# A minibinder interface on a YokE-like PH domain

A loop methionine, with a leucine beside it, marked the binding site on the YokE-like PH domain-containing protein from Alkalicoccobacillus. From this hydrophobic pair, the site ran across a second loop to a helix. The starting binder was an 89-residue design with three helices.

Target sequence: MNTFKEQVAPLGKTYLLVYSKHLETLQSLLDSDENILTIGAQSIKRNRIFAITESRLIIVTFDGKGKEHQIFEQDKIQNIRVKPKMLYYDVSFNYNEEKYNYFPEEGIKLFSPITGSEVHN

Starting binder: SAEELMKAIRKVFEEILEVLEEMEKALKEKGKEEEAEDVKEERDFLLSGLEELFEKIRSGKITEEELKDILEDAKKFKRKIRRKLRELQ

Structure prediction before any mutation:
């Protein structure tokens, strides 16, 4: 029952301004009754916004290297690993036998809906 | 006032950039070149974002209360990266 604005608010005021175009795209990709459970950002290597909903992982990329988005069905995400680094988390997983790698700033919190409520490594 | 808040925000960002520069150097000294490059990219991102942020402030699209929130976000981020720099050293 939270609005889109309330659901993305955990990014903080600064990131809401910096990533405003990413968030417009993200909003357009959500189904009308789909809710964001966690939201996150990546500012290393690429500029991305991550949203995990009840059923999907949605990633919006928009920077000088291009514009794109990727959508993953949660139940098809396999072998997720979340490793802390200096300024980000190194997150990898398999989807349809392909490996994906991302570098979100709050990887443990962001991916908790997929890994469970607690991730230590 | 908005002008005082903008000056405070700029100062905090400048301090953040200094910490990131120290972090890059420390990572290079430890032979962690890839992580040092990642820190440099973050610094470049923040420089670009700061200019974009100030453009929005000058256009009047950001309220004084939002400026206070941005300042607090910046201070929190500065504390976080200072802690990480201490742990690195």

All structures and changes in binding were computed, not measured. Each variant was compared with the baseline, meaning the best design up to that point. Residues belong to the binder unless labeled as the target's.

## The target loops and the contacts of helices 2 and 3

E35D+V39A altered helix 2, where E35 grazed target K85 and M86, and V39 rested on target L87. With these mutations, the modelled complex seemed just as tightly bound. D35 formed a salt bridge with target K85, while A39 and E42 drew away from target L87. Gain and loss may have cancelled, and the starting design remained the baseline.

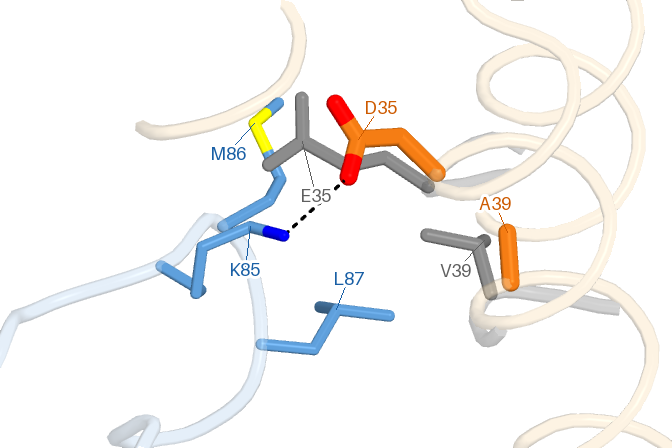
E35D+V39A near target K85, M86 and L87, with old side chains in gray, new ones in orange and target residues in blue. Throughout, dashed lines are the polar contacts of just the one model drawn; some don't hold up in repeat predictions, and the text doesn't count them.

L20A+E41H+F45L changed L20, which brushed target L87; E41, which hydrogen-bonded to the target K45 backbone; and F45, which lay against target Y19, S43 and N47. Predicted association was disfavored relative to the baseline. No reliable pose emerged, so contacts could not explain the loss.

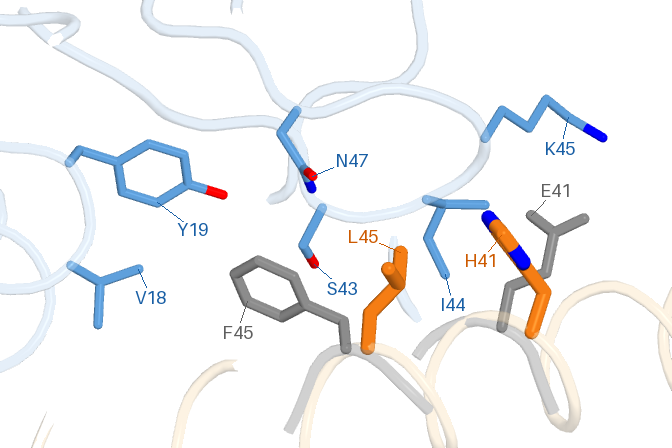
F45L and E41H laid onto the baseline pose, near target Y19, S43, K45 and N47.

In helix 3, I70L+K80L replaced an isoleucine lightly touching target T14 and L17 and a lysine salt-bridged to target E106. Next to the baseline, this variant was predicted to bind far worse. Its placement was uncertain, although removal of the charge pair may have contributed.

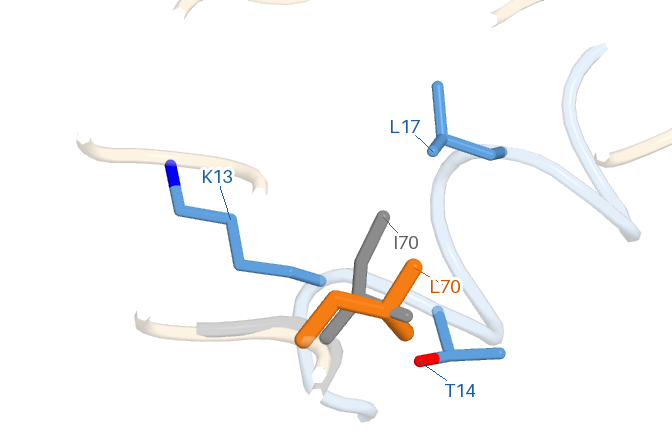
I70L laid onto the baseline pose, beside target K13, T14 and L17.

F45W+I70P enlarged the ring facing target Y19, S43 and N47 and replaced the isoleucine near target T14 and L17. For predicted binding, the pair was harmful. The binder had no well-defined pose. Proline may have distorted helix 3, or tryptophan may have fitted poorly.

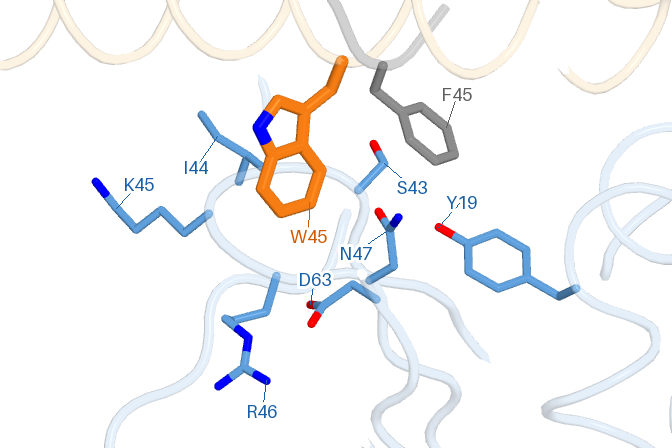
F45W among target Y19, S43, R46 and N47.

## The target helix and the flanks of the site

E41N+K56L changed two residues that hydrogen-bonded to the target backbone, at K45 and L17 respectively. Computed affinity stood level with that of the baseline, which was retained. Neither new side chain held a target contact, and F45 left target Y19, while L27 reached target M86. The two hydrogen bonds therefore appeared dispensable.

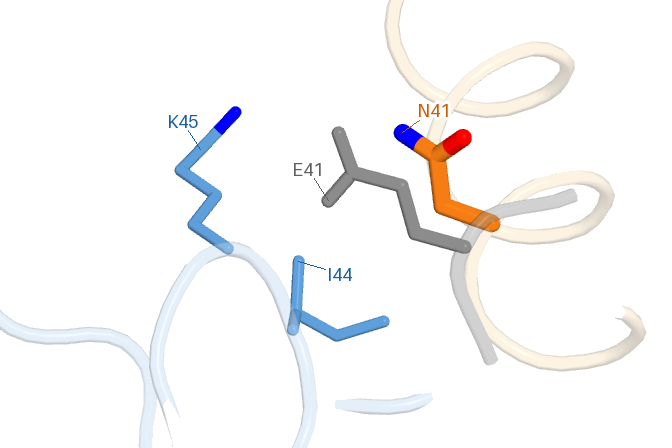
E41N beside target I44 and K45.

L53M+L88S replaced leucines that skimmed target L17 and leaned on target M86, respectively. The complex seemed as tightly bound as before in the prediction, and neither mutation was kept. M53 lay against target T14 and L17, S88 and L27 met target M86, and K84 reached target L87. The added packing may only have offset the loss of leucine's hydrophobic surface at position 88.

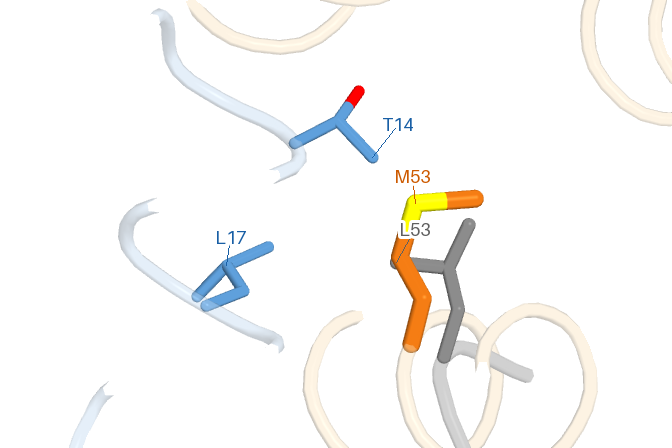
L53M beside target T14 and L17.

I70M+D73W changed the light contact of I70 with target T14 and L17, along with an aspartate hydrogen-bonded to the target T14 backbone. For this binder, modelled association was less favorable than for the baseline. No dependable pose was found. Tryptophan's side chain cannot accept a hydrogen bond as aspartate's does, which offered one possible cause.

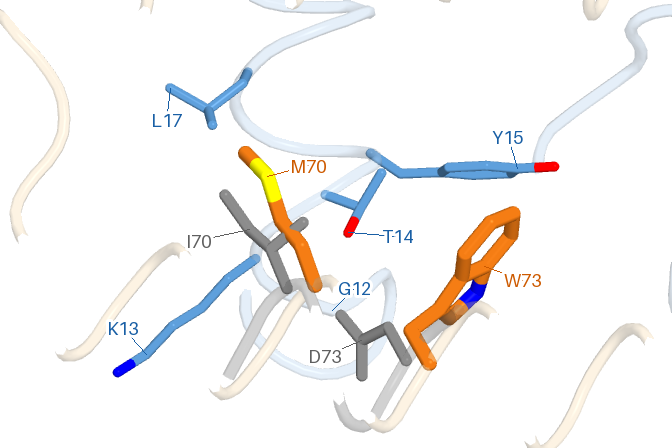
D73W and I70M near target G12, K13, T14, Y15 and L17.

D69Q+I70K+K80N altered the contact of D69 with target K13, the isoleucine near target T14 and L17, and the salt bridge to target E106. The variant was expected to bind far worse than the baseline. Its pose was unresolved, but exchanging negative for positive charge near target K13 could have been repulsive.

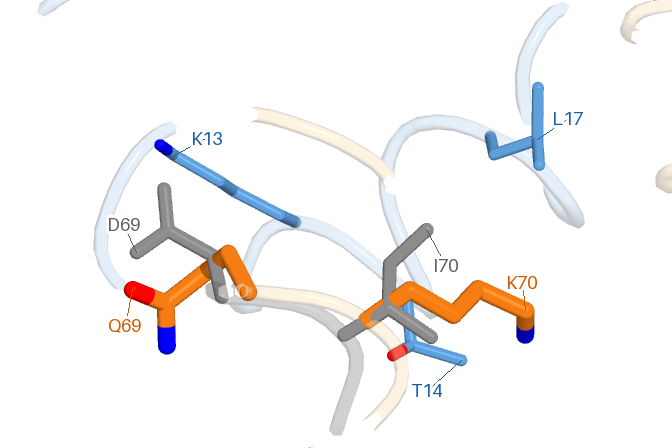
I70K and D69Q near target K13, T14 and L17.

In D38P+L88F, the original aspartate touched target I44, hydrogen-bonded to target Y88 and paired with target K45, while the leucine met target M86. For predicted binding, the mutations were inconsequential, and they were not kept. P38 still lay against target I44 and Y88, and both F88 and L27 contacted target M86. The polar bonds of D38 thus seemed replaceable, as did the lost contacts of F45 with target Y19 and K56 with target L17.

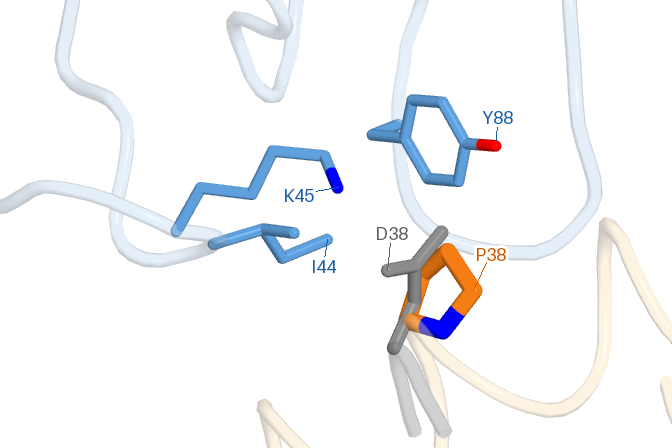
D38P beside target I44, K45 and Y88.

## The central loop, the start of the target helix and the methionine

E41W+E42Y replaced two glutamates. E41 bonded to the target K45 backbone, while E42 bonded to target S43, touched target L87 and sat near the like charge of target E105. Predicted affinity stood above that of the baseline, and both mutations were carried forward. W41 spread over target I44, K45, R46 and K65. Y42 lay against target S43 and I44 and hydrogen-bonded to target Y15, which F45 now also touched. Aromatic packing and relief of charge repulsion probably helped, though neither mutation was tested alone.

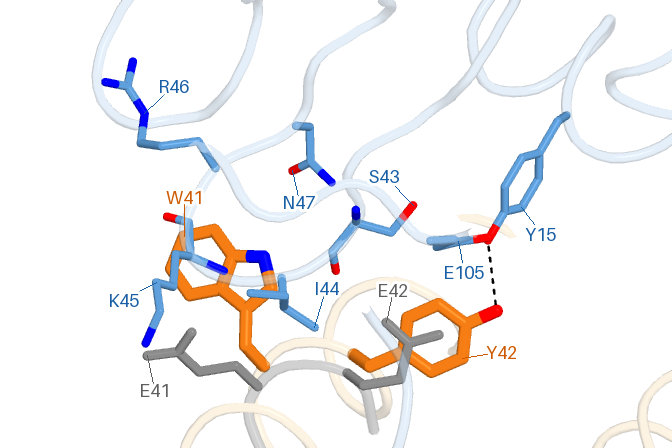
E42Y and E41W among target Y15, S43, I44, K45, R46 and E105.

E35D+D73E shortened an acid at the fringe of target K85, M86 and Y88, and lengthened one that now bonded to the target K13 backbone. The modelled complex seemed far more tightly bound, and this variant became the baseline. E73 nestled against target G12 and K13, bonding to the backbone of target K13 and T14 and to the threonine's side chain. K56 gained a bond to target S20, V39 left target L87, and D35 only grazed target K85. Glutamate's longer reach toward the start of the target helix was a plausible explanation, although it was not isolated.

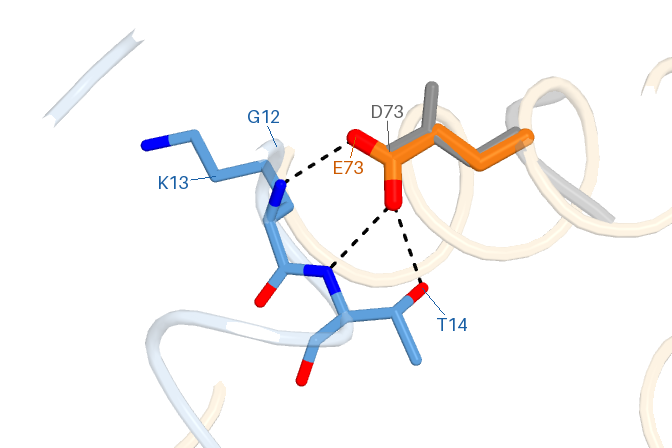
D73E beside target G12, K13 and T14.

In helix 1, L20I+L27V changed leucines that brushed target L87 and rested on target M86, respectively. Computed association was disfavored relative to the baseline. I20 made no stable contact, and V27 stayed on target M86, which D35 joined and K84 left. Y42 lost its bond to target Y15. The β-branched side chains may have shifted how the binder's helices packed.

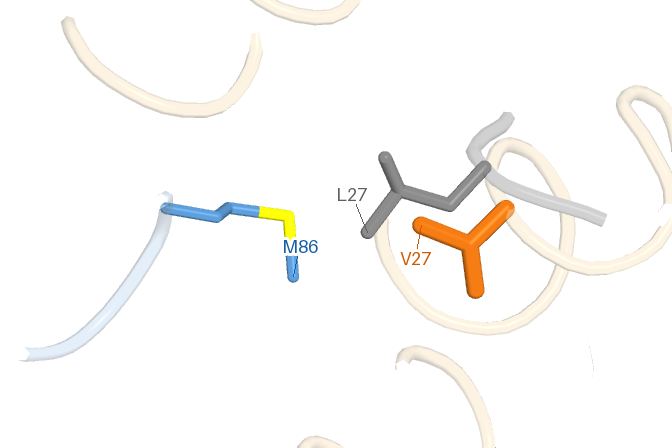
L27V beside target M86.

Y42Q+E73K replaced the tyrosine bonded to target Y15 and the glutamate bonded to target K13 and T14. Compared with the baseline, the variant was predicted to bind far worse. Q42 made only a hydrogen bond to target S43, and K73 had no lasting contact. Loss of the ring, loss of the carboxylate or both could account for the drop.

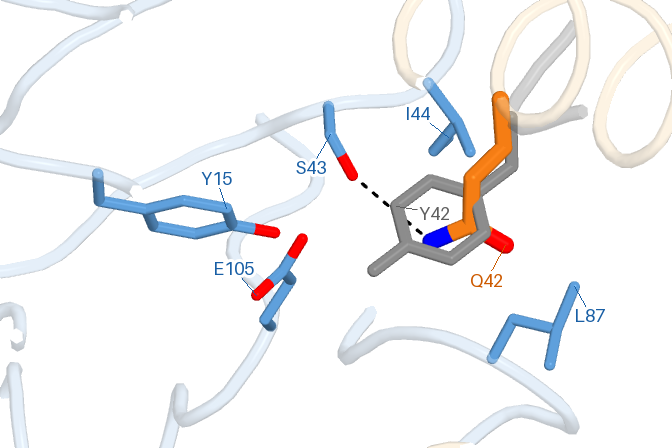
Y42Q among target Y15, S43, I44, L87 and E105.

F45W+E52A+E73L changed the ring seated among target Y15, V18, Y19, S43 and N47, a glutamate grazing target V18, and the glutamate bonded to target K13 and T14. For modelled binding, the combination was very harmful. No reliable pose was available to explain this, though a leucine side chain could not have kept the hydrogen bonds of E73.

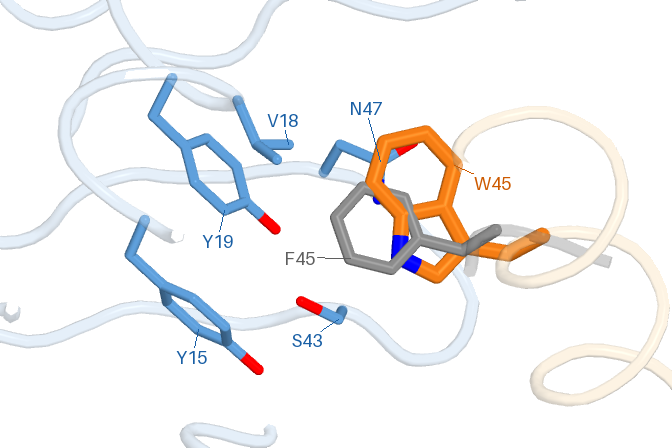
F45W among target Y15, V18, Y19, S43 and N47.

## The middle of helix 2 and the ends of helix 1

W41Q+G49V replaced the tryptophan covering target I44, K45, R46 and K65 and a glycine scarcely reaching target V18. Expected affinity stood above that of the baseline, and both mutations were kept. Q41 bonded to the target K45 backbone, V49 met target V18, and V39 and Y42 gained contact with target L87. F45 left target N47, and K56 lost its bonds to target L17 and S20. Valine may have filled a hydrophobic gap, and the tryptophan appeared unnecessary alongside it.

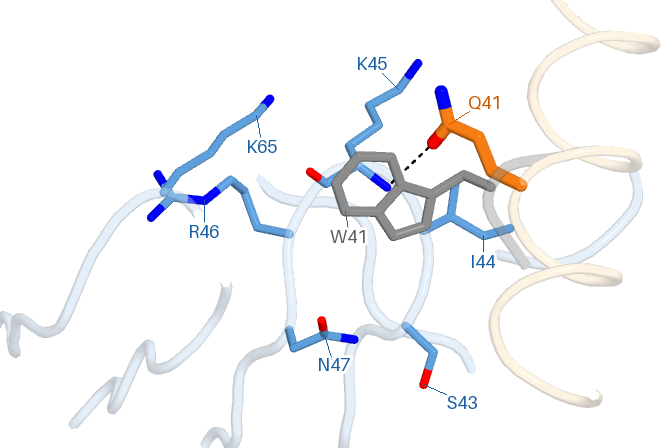
W41Q near target I44, K45, R46 and K65.

Q41E+E52L+L53I changed the glutamine bonded to target K45 and two residues at the margin of target L17, with E52 also near target V18. The predicted complex seemed more tightly bound, making this variant the baseline. E41 kept the backbone bond and touched target I44, L52 covered target L17 and V18, and I53 made no persistent contact. Leucine probably suited this nonpolar patch better than glutamate, but its share of the gain was not separated.

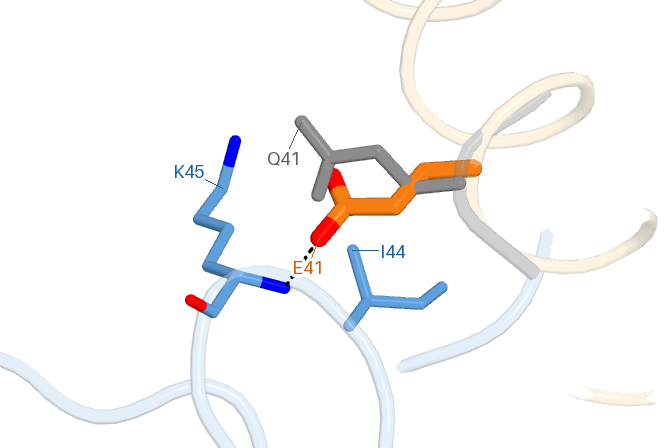
Q41E beside target I44 and K45.

V49W+E66S replaced the valine on target V18 and a glutamate salt-bridged to target K13. Predicted association was strongly disfavored relative to the baseline. W49 still met target V18, but S66 hardly reached target K13, E41 left target I44, and F45 left target Y15. The bulky ring may have displaced helix 2, and the lost salt bridge may also have mattered.

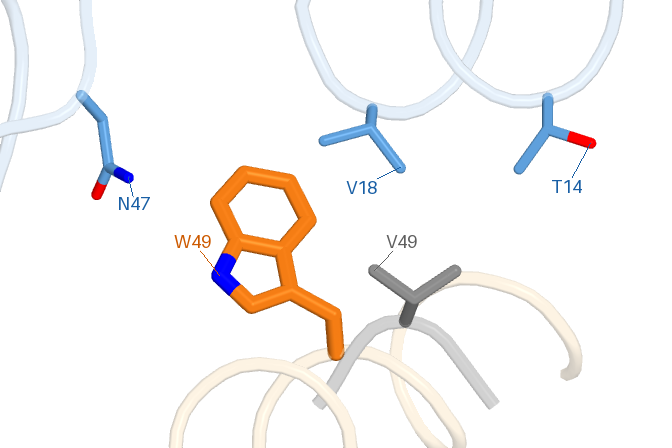
V49W near target T14, V18 and N47.

A2I+K28L changed two helix 1 residues with no consistent target contact. The variant and the baseline were predicted to bind equally well, and the baseline was retained. Neither new side chain engaged the target, which likely explained the result.

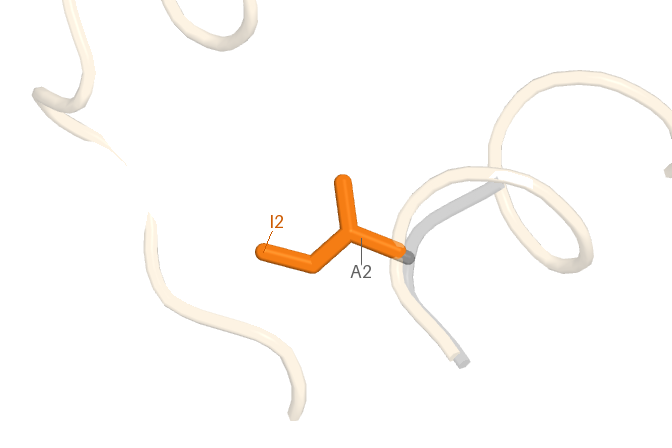
A2I, with no target residue close enough to be drawn.

## The whole interface

The best design was the baseline established by Q41E+E52L+L53I. It differed from the start by E35D+E42Y+G49V+E52L+L53I+D73E, position 41 having returned to glutamate. Its interface was modelled with confidence, and its predicted binding was far better than that of the starting design.

Final binder: SAEELMKAIRKVFEEILEVLEEMEKALKEKGKEEDAEDVKEYRDFLLSVLELIFEKIRSGKITEEELKDILEEAKKFKRKIRRKLRELQ

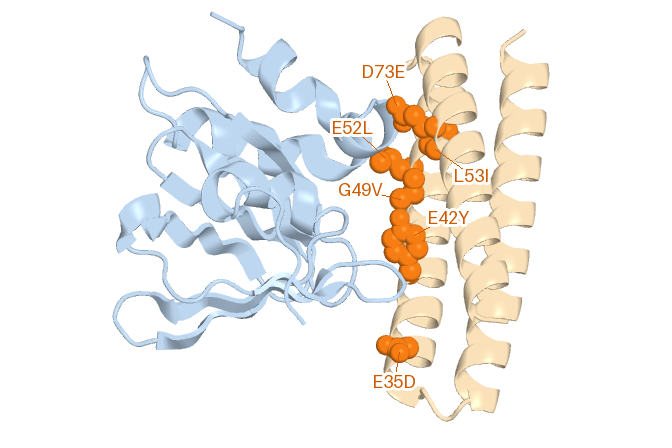
The final complex, with the target in pale blue, the binder in pale orange and side chains that differ from the start as orange spheres.

The predictions favored glutamate at position 73 to bond with the start of the target helix, with E66 and D69 beside target K13. At the center they favored the aromatic pair Y42 and F45 against target Y15 and S43, followed by moderately sized hydrophobic side chains, V49 and L52, on the patch formed by target L17 and V18. M23, V39, K84 and L88 covered target M86 and L87, while positions 38, 41, 56 and 88 tolerated quite different side chains.

The predictions disfavored variants with tryptophan at 45 or 49, a nonacidic residue at 73, glutamine at 42, serine at 66, or replacements of L20, I70 or K80. Because these mutations always came with others, each is a caution rather than an established cause. Overall, the favored binder combined acids at the start of the target helix with aromatic rings in the center and compact aliphatic packing beside them.